# Shaping a nanobody against a Solirubrobacterales autotransporter

The target is an autotransporter from Solirubrobacterales, or possibly one domain of it.

Target sequence: MATSSATATGRDRPVKEHVDLVLVKKSGMTKFEHKGRATGTVAGTVRSRITLTHSVVLKGTVTITTAAGAVRMTVDGRARSLGLRTKFTGKATIAGGTGRYAKATGVGRFTGVVNRDTWHATIDATGTYRY

Starting nanobody (VHH) sequence: QVQLVESGGGLVQAGGSLRLSCAASGYTFSSAQHGWYRQAPGKERELVAGIGPRGGLTYYADSVKGRFTISRDNAKNTVYLQMNSLKPEDTAVYYCAAFGTELSGYLYWGQGTQVTVSS

Predicted complex (target, then binder):
């Protein structure tokens, strides 16, 4: 349950997103920043900050910025392999927003594939949100 | 009970080779993901090489590509790390690791084996 859910005024809407991410910054094997583009229900540019523990446990934040405002999410996931192309799965929770999305709440699940040499990733997510 | 026991570590001159072995028991080895991690003093434990259940889609950290080879023998429930052209920077405790769906997604470690590379 998001802490801002009591302030949401819209109705639940399904969300479907596709996100392409490229690595911007990497500190060892534990901290990663990406940029990219989201298409789908909330379309815009993406920035993320990810902590990866033991190359398996992923936690972090993701922000999608649109002309009408931004959506900030927390993410929590896990790798499904240690191979070169690794599937990650997890959940994303809206943690705040600006403009059109100032009162946004929502949850979703994601599946991503990351290349462990380049750290580029593609992600597909579905869920529901209210704004 | 999941058990992973590493062996094959030791002291070796730079440029030399070592082969690490990891004997596994207590889970369905042939269905699990495996990897070798290493931890040098004062550093984080890092993934060095990874291998899928059928041996494909291997991963190697940039620092070891071309020098290290991960492999597995499902008949012997054993994972290997062949380490060639060793450098002092490879000095660390090396850990065998397993995870996968039948392990509930948890990452299990062995006790580690010390590799020391002298110049």
């Amino acid at each position: 349950m998001a802490t801002s859910s009591a302030t949401a005024t819209g109705r639940d809407r399904p969300v479907k997103e596709h996100v392409d991410l490229v690595l911007v910054k990497k500190s060892g094997m534990t901290k990663f920043e990406h940029k990219g583009r989201a298409t789908g229900t909330v379309a815009g540019t993406v920035r993320s900050r990810i902590t990866l523990t033991h190359s398996v446990v992923l936690k972090g934040t993701v922000t999608i910025t649109t002309a009408a405002g931004a959506v900030r999410m927390t993410v929590d996931g896990r790798a499904r392999s240690l191979g070169l192309r690794t599937k990650f799965t997890g959940k994303a929770t809206i943690a705040g927003g600006t403009g059109r999305y100032a009162k946004a709440t929502g949850v979703g699940r994601f599946t991503g594939v990351v290349n462990r040499d380049t750290w580029h990733a593609t992600i597909d997510a579905t869920g529901t949100y209210r704004y | 009970q999941v058990q992973l026991v590493e062996s094959g570590g030791g002291l070796v001159q730079a440029g030399g080779s070592l082969r690490l072995s990891c004997a596994a028991s207590g889970y369905t080895f042939s269905s699990a993901q495996h990897g070798w991690y290493r931890q040098a003093p004062g550093k984080e434990r890092e993934l060095v090489a990874g291998i899928g259940p059928r041996g494909g889609l291997t991963y190697y950290a940039d620092s070891v590509k071309g020098r290290f080879t991960i492999s597995r023998d499902n008949a012997k429930n054993t994972v290997y790390l062949q380490m060639n052209s060793l450098k002092p920077e490879d000095t660390a405790v090396y850990y065998c690791a397993a995870f996968g769906t039948e392990l509930s997604g948890y990452l299990y470690w062995g006790q580690g084996t010390q590799v020391t590379v002298s110049s």

The site on the target consists mostly of loop residues: Met29, His54, Ser55, Arg80 through Leu84, Arg116 and Asp117. Strands contribute Val56, Arg78 and Ala79. Numbering is sequential along each chain and follows no antibody scheme. All structures and outcomes here come from computation, with nothing measured.

## Binder position 33 and the CDR3 loop

Problem: What happens with glutamate in place of Gln33 in CDR1 and leucine in place of Phe99 in CDR3?

Solution: The mutant underperforms in silico, so the starting design remains the running best. Gln33 originally rests against target Ser81, and Phe99 against target Val56 and Ala79 through Leu82. The mutant cannot be placed reliably, and neither swap can be singled out.

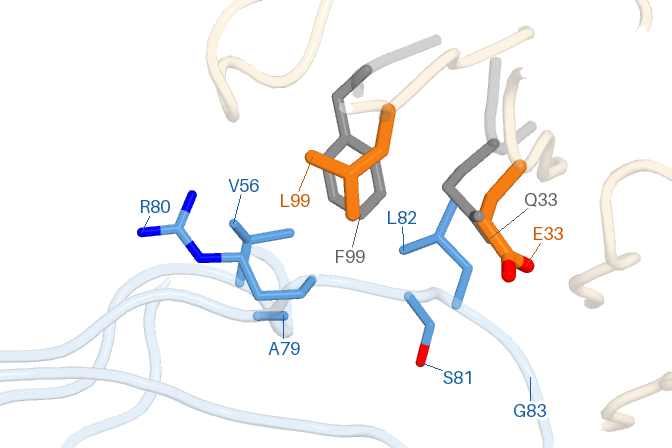
Glutamate in place of Gln33 and leucine in place of Phe99, with old side chains gray, new ones orange, and target Val56 and Ala79 through Gly83 blue. In every panel, a dashed line is a polar contact in that particular model; the discussion ignores those that don't recur across predictions.

Problem: What does glutamate in place of Gln33 do alone?

Solution: It comes out about level in the prediction and is not kept. Glutamate, similar in shape to glutamine, still meets target Ser81, although binder Tyr59 loses touch with target Leu84.

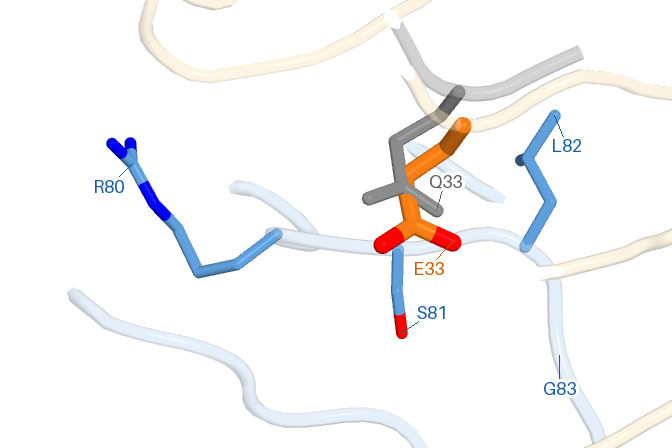
Glutamate in place of Gln33, with target Arg80 through Gly83.

Problem: How does arginine in place of Leu107 in CDR3 fare?

Solution: It is expected to reduce affinity sharply and is dropped. Leucine lies against target His54, whereas the mutant has no dependable binding position. A long, charged side chain may be a poor substitute for a nonpolar one beside that ring.

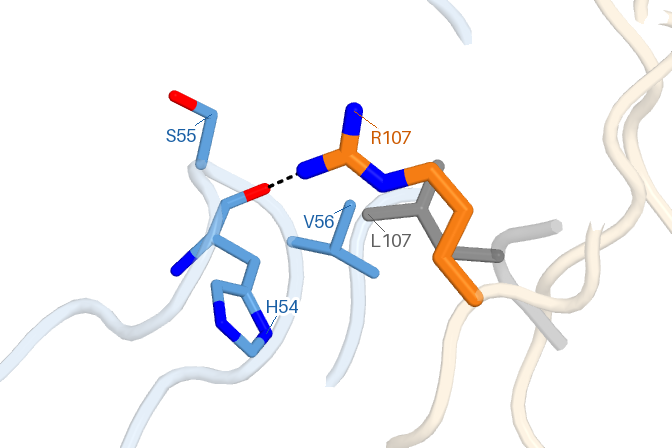
Arginine in place of Leu107, with target His54, Ser55 and Val56.

Problem: What about asparagine in place of Gly105 in CDR3?

Solution: The calculation disfavors it, and glycine stays. Its backbone hydrogen-bonds to target Arg78, while the mutant's placement is uncertain. Glycine may allow a loop shape that larger residues resist.

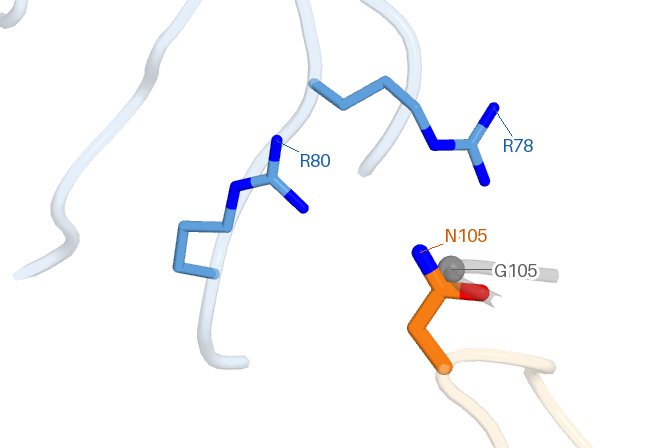
Asparagine in place of Gly105, with target Arg78 and Arg80.

Problem: What does leucine in place of Phe99 do alone?

Solution: It is expected to enhance affinity greatly, and the mutant becomes the running best. Leucine gives up target Ala79 but keeps Val56, Arg80, Ser81 and Leu82. Its branched, nonpolar side chain probably fits this patch more comfortably than a rigid ring.

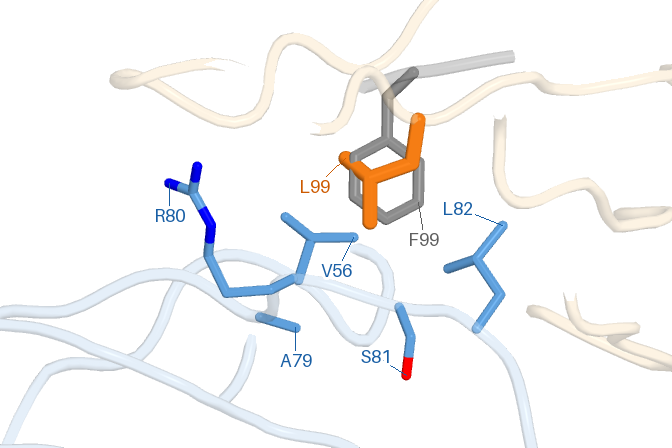
Leucine in place of Phe99, with target Val56 and Ala79 through Leu82.

Problem: What follows from valine in place of Thr101 in CDR3?

Solution: The mutant comes out ahead in the prediction and is carried forward. Threonine's backbone hydrogen-bonds to target Arg80, while valine makes no consistent contact. The swap trades a hydroxyl for a methyl group, but the contacts do not explain the gain.

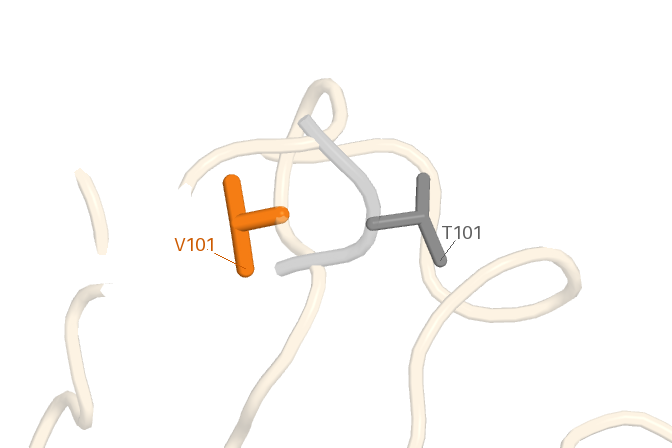
Valine in place of Thr101, with the old binder overlaid on the new pose and no target residue near enough to draw.

Problem: How does tryptophan in place of Gly105 fare?

Solution: It falls far behind in the prediction and is discarded. The backbone hydrogen bond to target Arg78 gives way to packing against Arg78, Arg80 and Leu82. The nanobody also shifts, and its Leu99 loses target Arg80. As with asparagine, the loop may struggle to accommodate a side chain here.

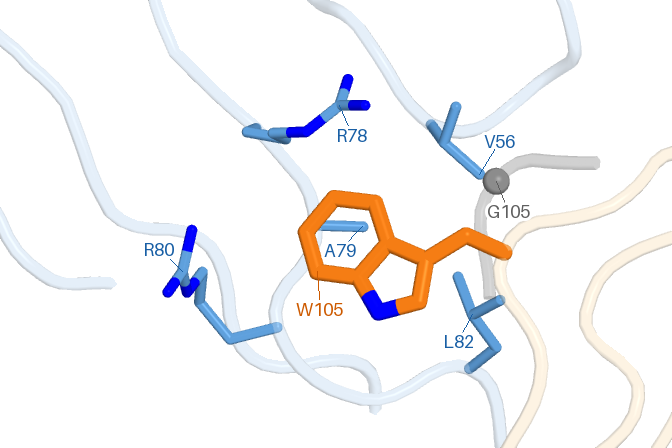
Tryptophan in place of Gly105, with the old binder overlaid on the new pose near target Arg78, Arg80 and Leu82.

## CDR1, CDR2 and their CDR3 partners

Problem: What does alanine in place of Leu57 in CDR2 do?

Solution: Predicted affinity is essentially unchanged, and the swap is not kept. The hydrogen bond to target Leu84 joins two backbones and survives, suggesting that the leucine side chain adds little. At target Arg78, packing by binder Tyr106 replaces the hydrogen bond from binder Gly105.

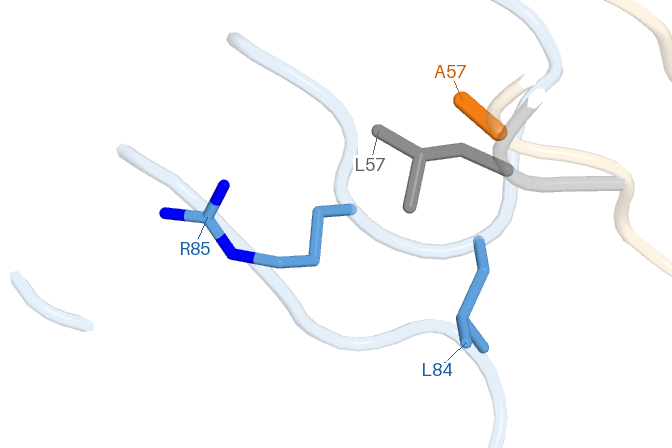
Alanine in place of Leu57, with target Leu84 and Arg85.

Problem: What happens with isoleucine in place of Gly35 in CDR1 and serine in place of Leu99?

Solution: The calculation strongly disfavors the pair, which is dropped. Gly35 only grazes target Leu82 and Leu99 covers the patch around it, but the mutant finds no reliable pose. Crowding at position 35, lost nonpolar packing at 99, or both could be responsible.

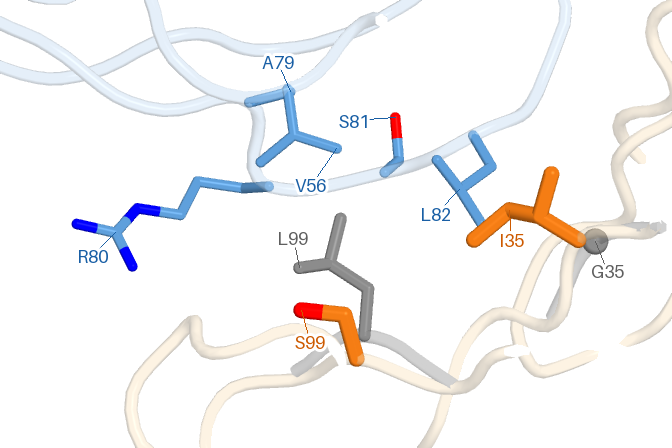
Isoleucine in place of Gly35 and serine in place of Leu99, overlaid on the earlier pose beside target Val56 and Ala79 through Leu82.

Problem: What does glutamate in place of Gln33 do in the current running best?

Solution: It underperforms badly in silico, and glutamine stays. Position 33 loses target Ser81 and the nanobody shifts, separating binder Leu57, Leu99 and Gly105 from target Leu84, Val56 and Arg78, respectively. Glutamate is tolerated alongside Phe99 but disfavored in both mutants carrying Leu99, so the cost of its charge seems to depend on CDR3.

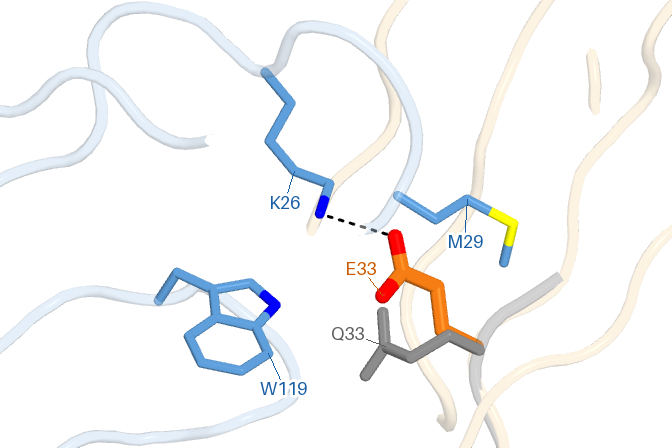
Glutamate in place of Gln33, with the old binder overlaid on the new pose near target Lys26, Met29 and Trp119.

Problem: What about serine in place of Leu57 together with leucine in place of Gly100 in CDR3?

Solution: This mutant outperforms the running best in silico and replaces it. Ser57 loses the backbone hydrogen bond and merely brushes target Gly83 and Leu84, while position 100 has no lasting contact before or after. Binder Val101 gains packing against target Arg80, and binder Gly105 loses its bond to target Arg78. CDR3 may settle differently, but neither swap can take sole credit.

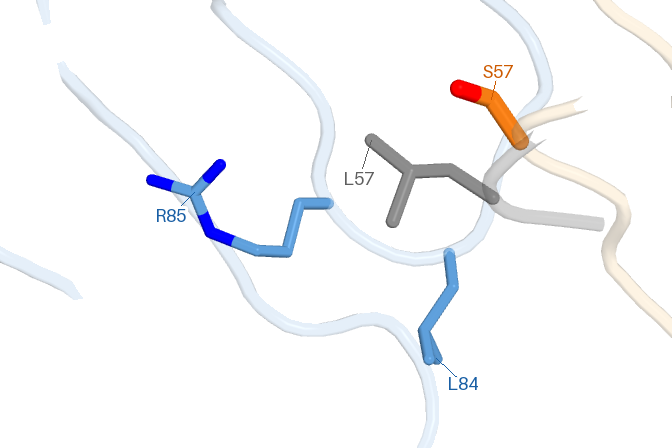
Serine in place of Leu57, with target Leu84 and Arg85.

Problem: How does valine in place of Gly50 in CDR2 fare?

Solution: It is expected to reduce affinity greatly and is rejected. Valine presses against target Leu82, which glycine only skims, and binder Gln33 gains a hydrogen bond to that residue's backbone. However, binder Leu47 loses target Leu82 and binder Leu99 loses target Arg80. The added bulk seems to displace existing packing.

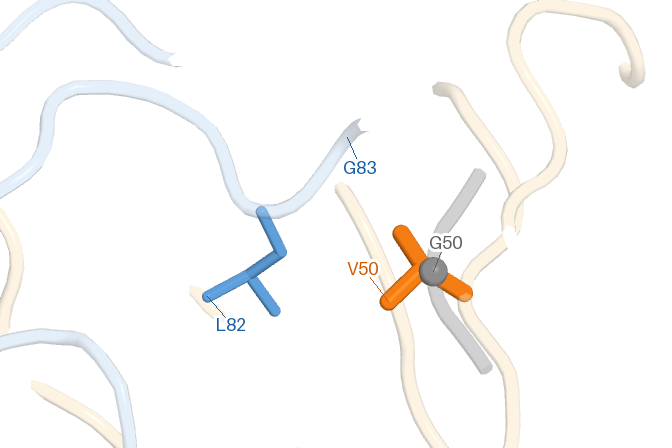
Valine in place of Gly50, with target Leu82 and Gly83.

Problem: What does tyrosine in place of Gly50 do?

Solution: It comes out far behind in the prediction, so glycine stays. The ring reaches target Leu82 and Gly83, and binder Gln33 gains a hydrogen bond to the backbone of target Arg80. Yet binder Gln33 and Leu99 both lose target Ser81, and Leu99 again loses Arg80. Target Leu82 probably needs the room that glycine leaves.

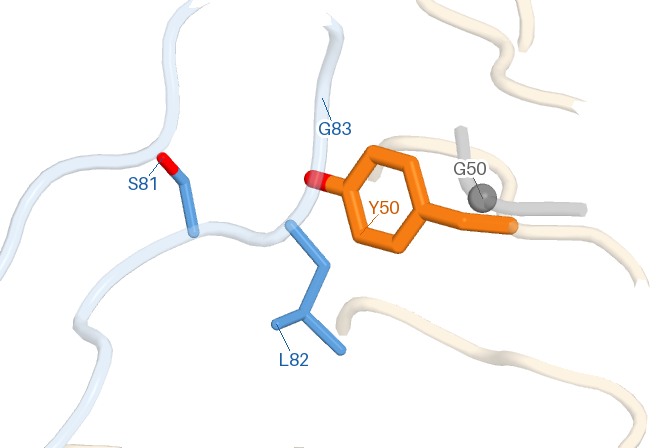
Tyrosine in place of Gly50, with target Ser81, Leu82 and Gly83.

## The surfaces around binder Tyr59 and Leu99

Problem: What follows from glutamate in place of Tyr59 in CDR2?

Solution: The swap is strongly disfavored by the calculation and is dropped. Tyrosine lies against target Gly83, Leu84 and Arg116, while the mutant cannot be positioned with confidence. An acid could in principle pair with arginine, but the ring's broad surface apparently matters more.

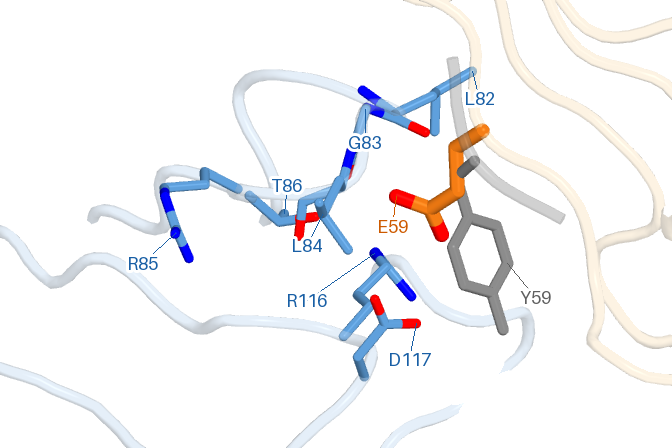
Glutamate in place of Tyr59, with target Leu82 through Thr86, Arg116 and Asp117.

Problem: What about threonine in place of Leu99?

Solution: Predicted affinity falls steeply, and leucine stays. Threonine keeps target Leu82 but loses Val56, Arg80 and Ser81. Binder Ser104 gains a backbone hydrogen bond to target Arg80, which seems too little to offset the shorter, more polar side chain.

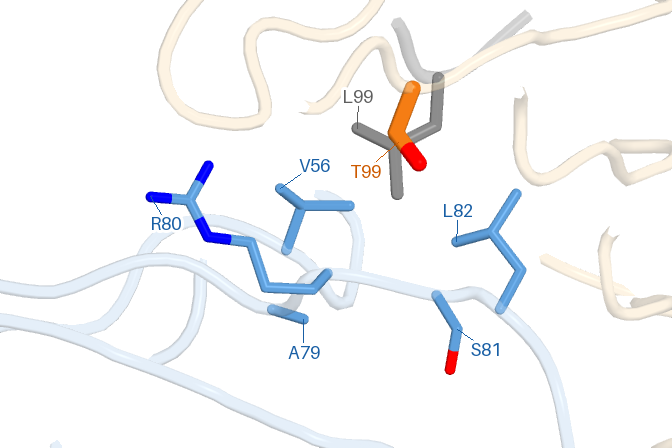
Threonine in place of Leu99, with target Val56 and Ala79 through Leu82.

Problem: What happens with aspartate in place of Tyr59 and histidine in place of Leu107?

Solution: The mutant underperforms by a wide margin in silico and is discarded. In the running best, Tyr59 meets target Gly83, Leu84 and Arg116, and Leu107 now meets target Val56. The mutant has no trustworthy pose. Both positions may resist more polar replacements, though their effects cannot be separated here.

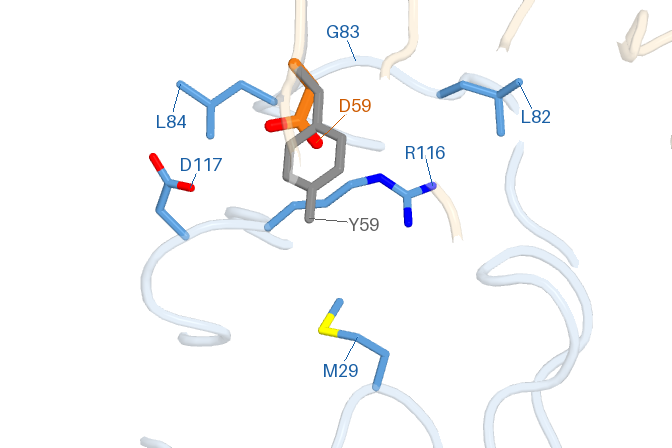
Aspartate in place of Tyr59, overlaid on the earlier pose near target Gly83, Leu84, Arg116 and Asp117.

Problem: How do phenylalanine in place of Leu99 and glycine in place of Leu100 fare?

Solution: Restoring these starting residues is expected to reduce affinity greatly, so the running best stands. Phenylalanine regains target Ala79, and position 100 still makes no steady contact. Binder Gln33 gains hydrogen bonds to the target backbone at Arg80 and Leu82, and binder Gly105 bonds to target Arg78 again, while binder Val101 stops packing against Arg80. The added contacts do not explain the loss, which agrees with the earlier preference for Leu99, although position 100 may contribute.

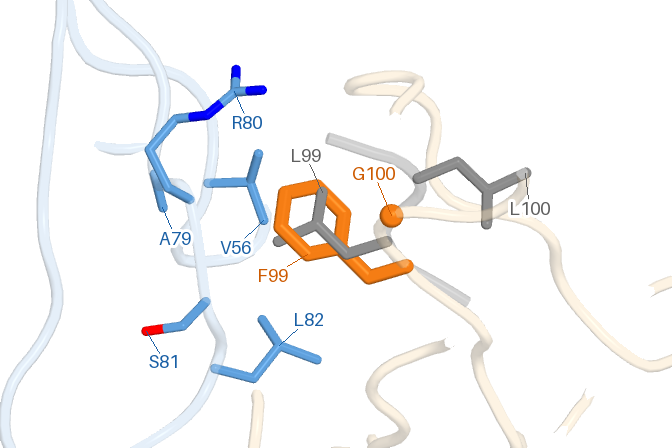
Phenylalanine in place of Leu99 and glycine in place of Leu100, with target Val56 and Ala79 through Leu82.

## The whole interface

The best design overall carries serine in place of Leu57, leucine in place of Phe99, leucine in place of Gly100 and valine in place of Thr101. It comes out far ahead of the start in the prediction, with a confidently modelled interface.

Final sequence: QVQLVESGGGLVQAGGSLRLSCAASGYTFSSAQHGWYRQAPGKERELVAGIGPRGGSTYYADSVKGRFTISRDNAKNTVYLQMNSLKPEDTAVYYCAALLVELSGYLYWGQGTQVTVSS

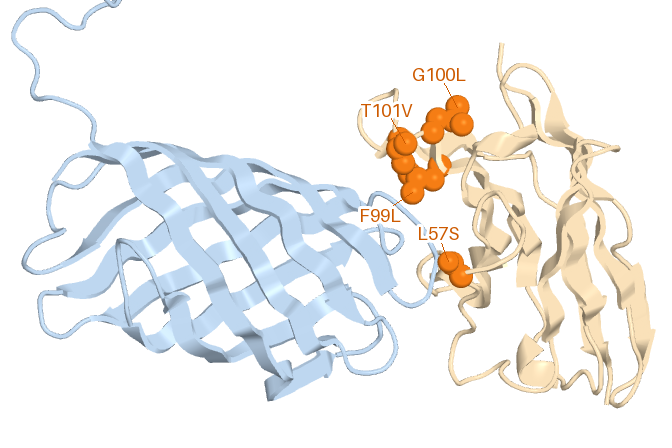
The final complex, with the target pale blue, the binder pale orange and the side chains that differ from the start as orange spheres.

The predictions favor a binder that fits closely around the target loop from Arg80 to Leu84. Binder position 99 prefers a medium-sized nonpolar side chain, with leucine well ahead of phenylalanine and threonine. Tyrosine suits position 59, against target Gly83, Leu84 and Arg116. Leucine suits position 107, against target Val56, and neutral glutamine suits position 33, against target Ser81. Valine is favored at 101, where it ends up packing against target Arg80 and making a backbone hydrogen bond to it. Ser57 and Leu100 are supported only as a pair.

The framework adds contacts that no swap tests. Binder Tyr37 and Trp109 meet target His54, binder Leu47 meets target Ser55 and Leu82, and binder Lys65 forms a salt bridge with target Asp117, which also lies near the like-charged binder Asp62.

The calculations favor keeping glycine at binder positions 50 and 105, where bulk can add contacts while disturbing others. They argue against an acid at 59, arginine at 107, a small polar residue at 99, and glutamate at 33 alongside Leu99.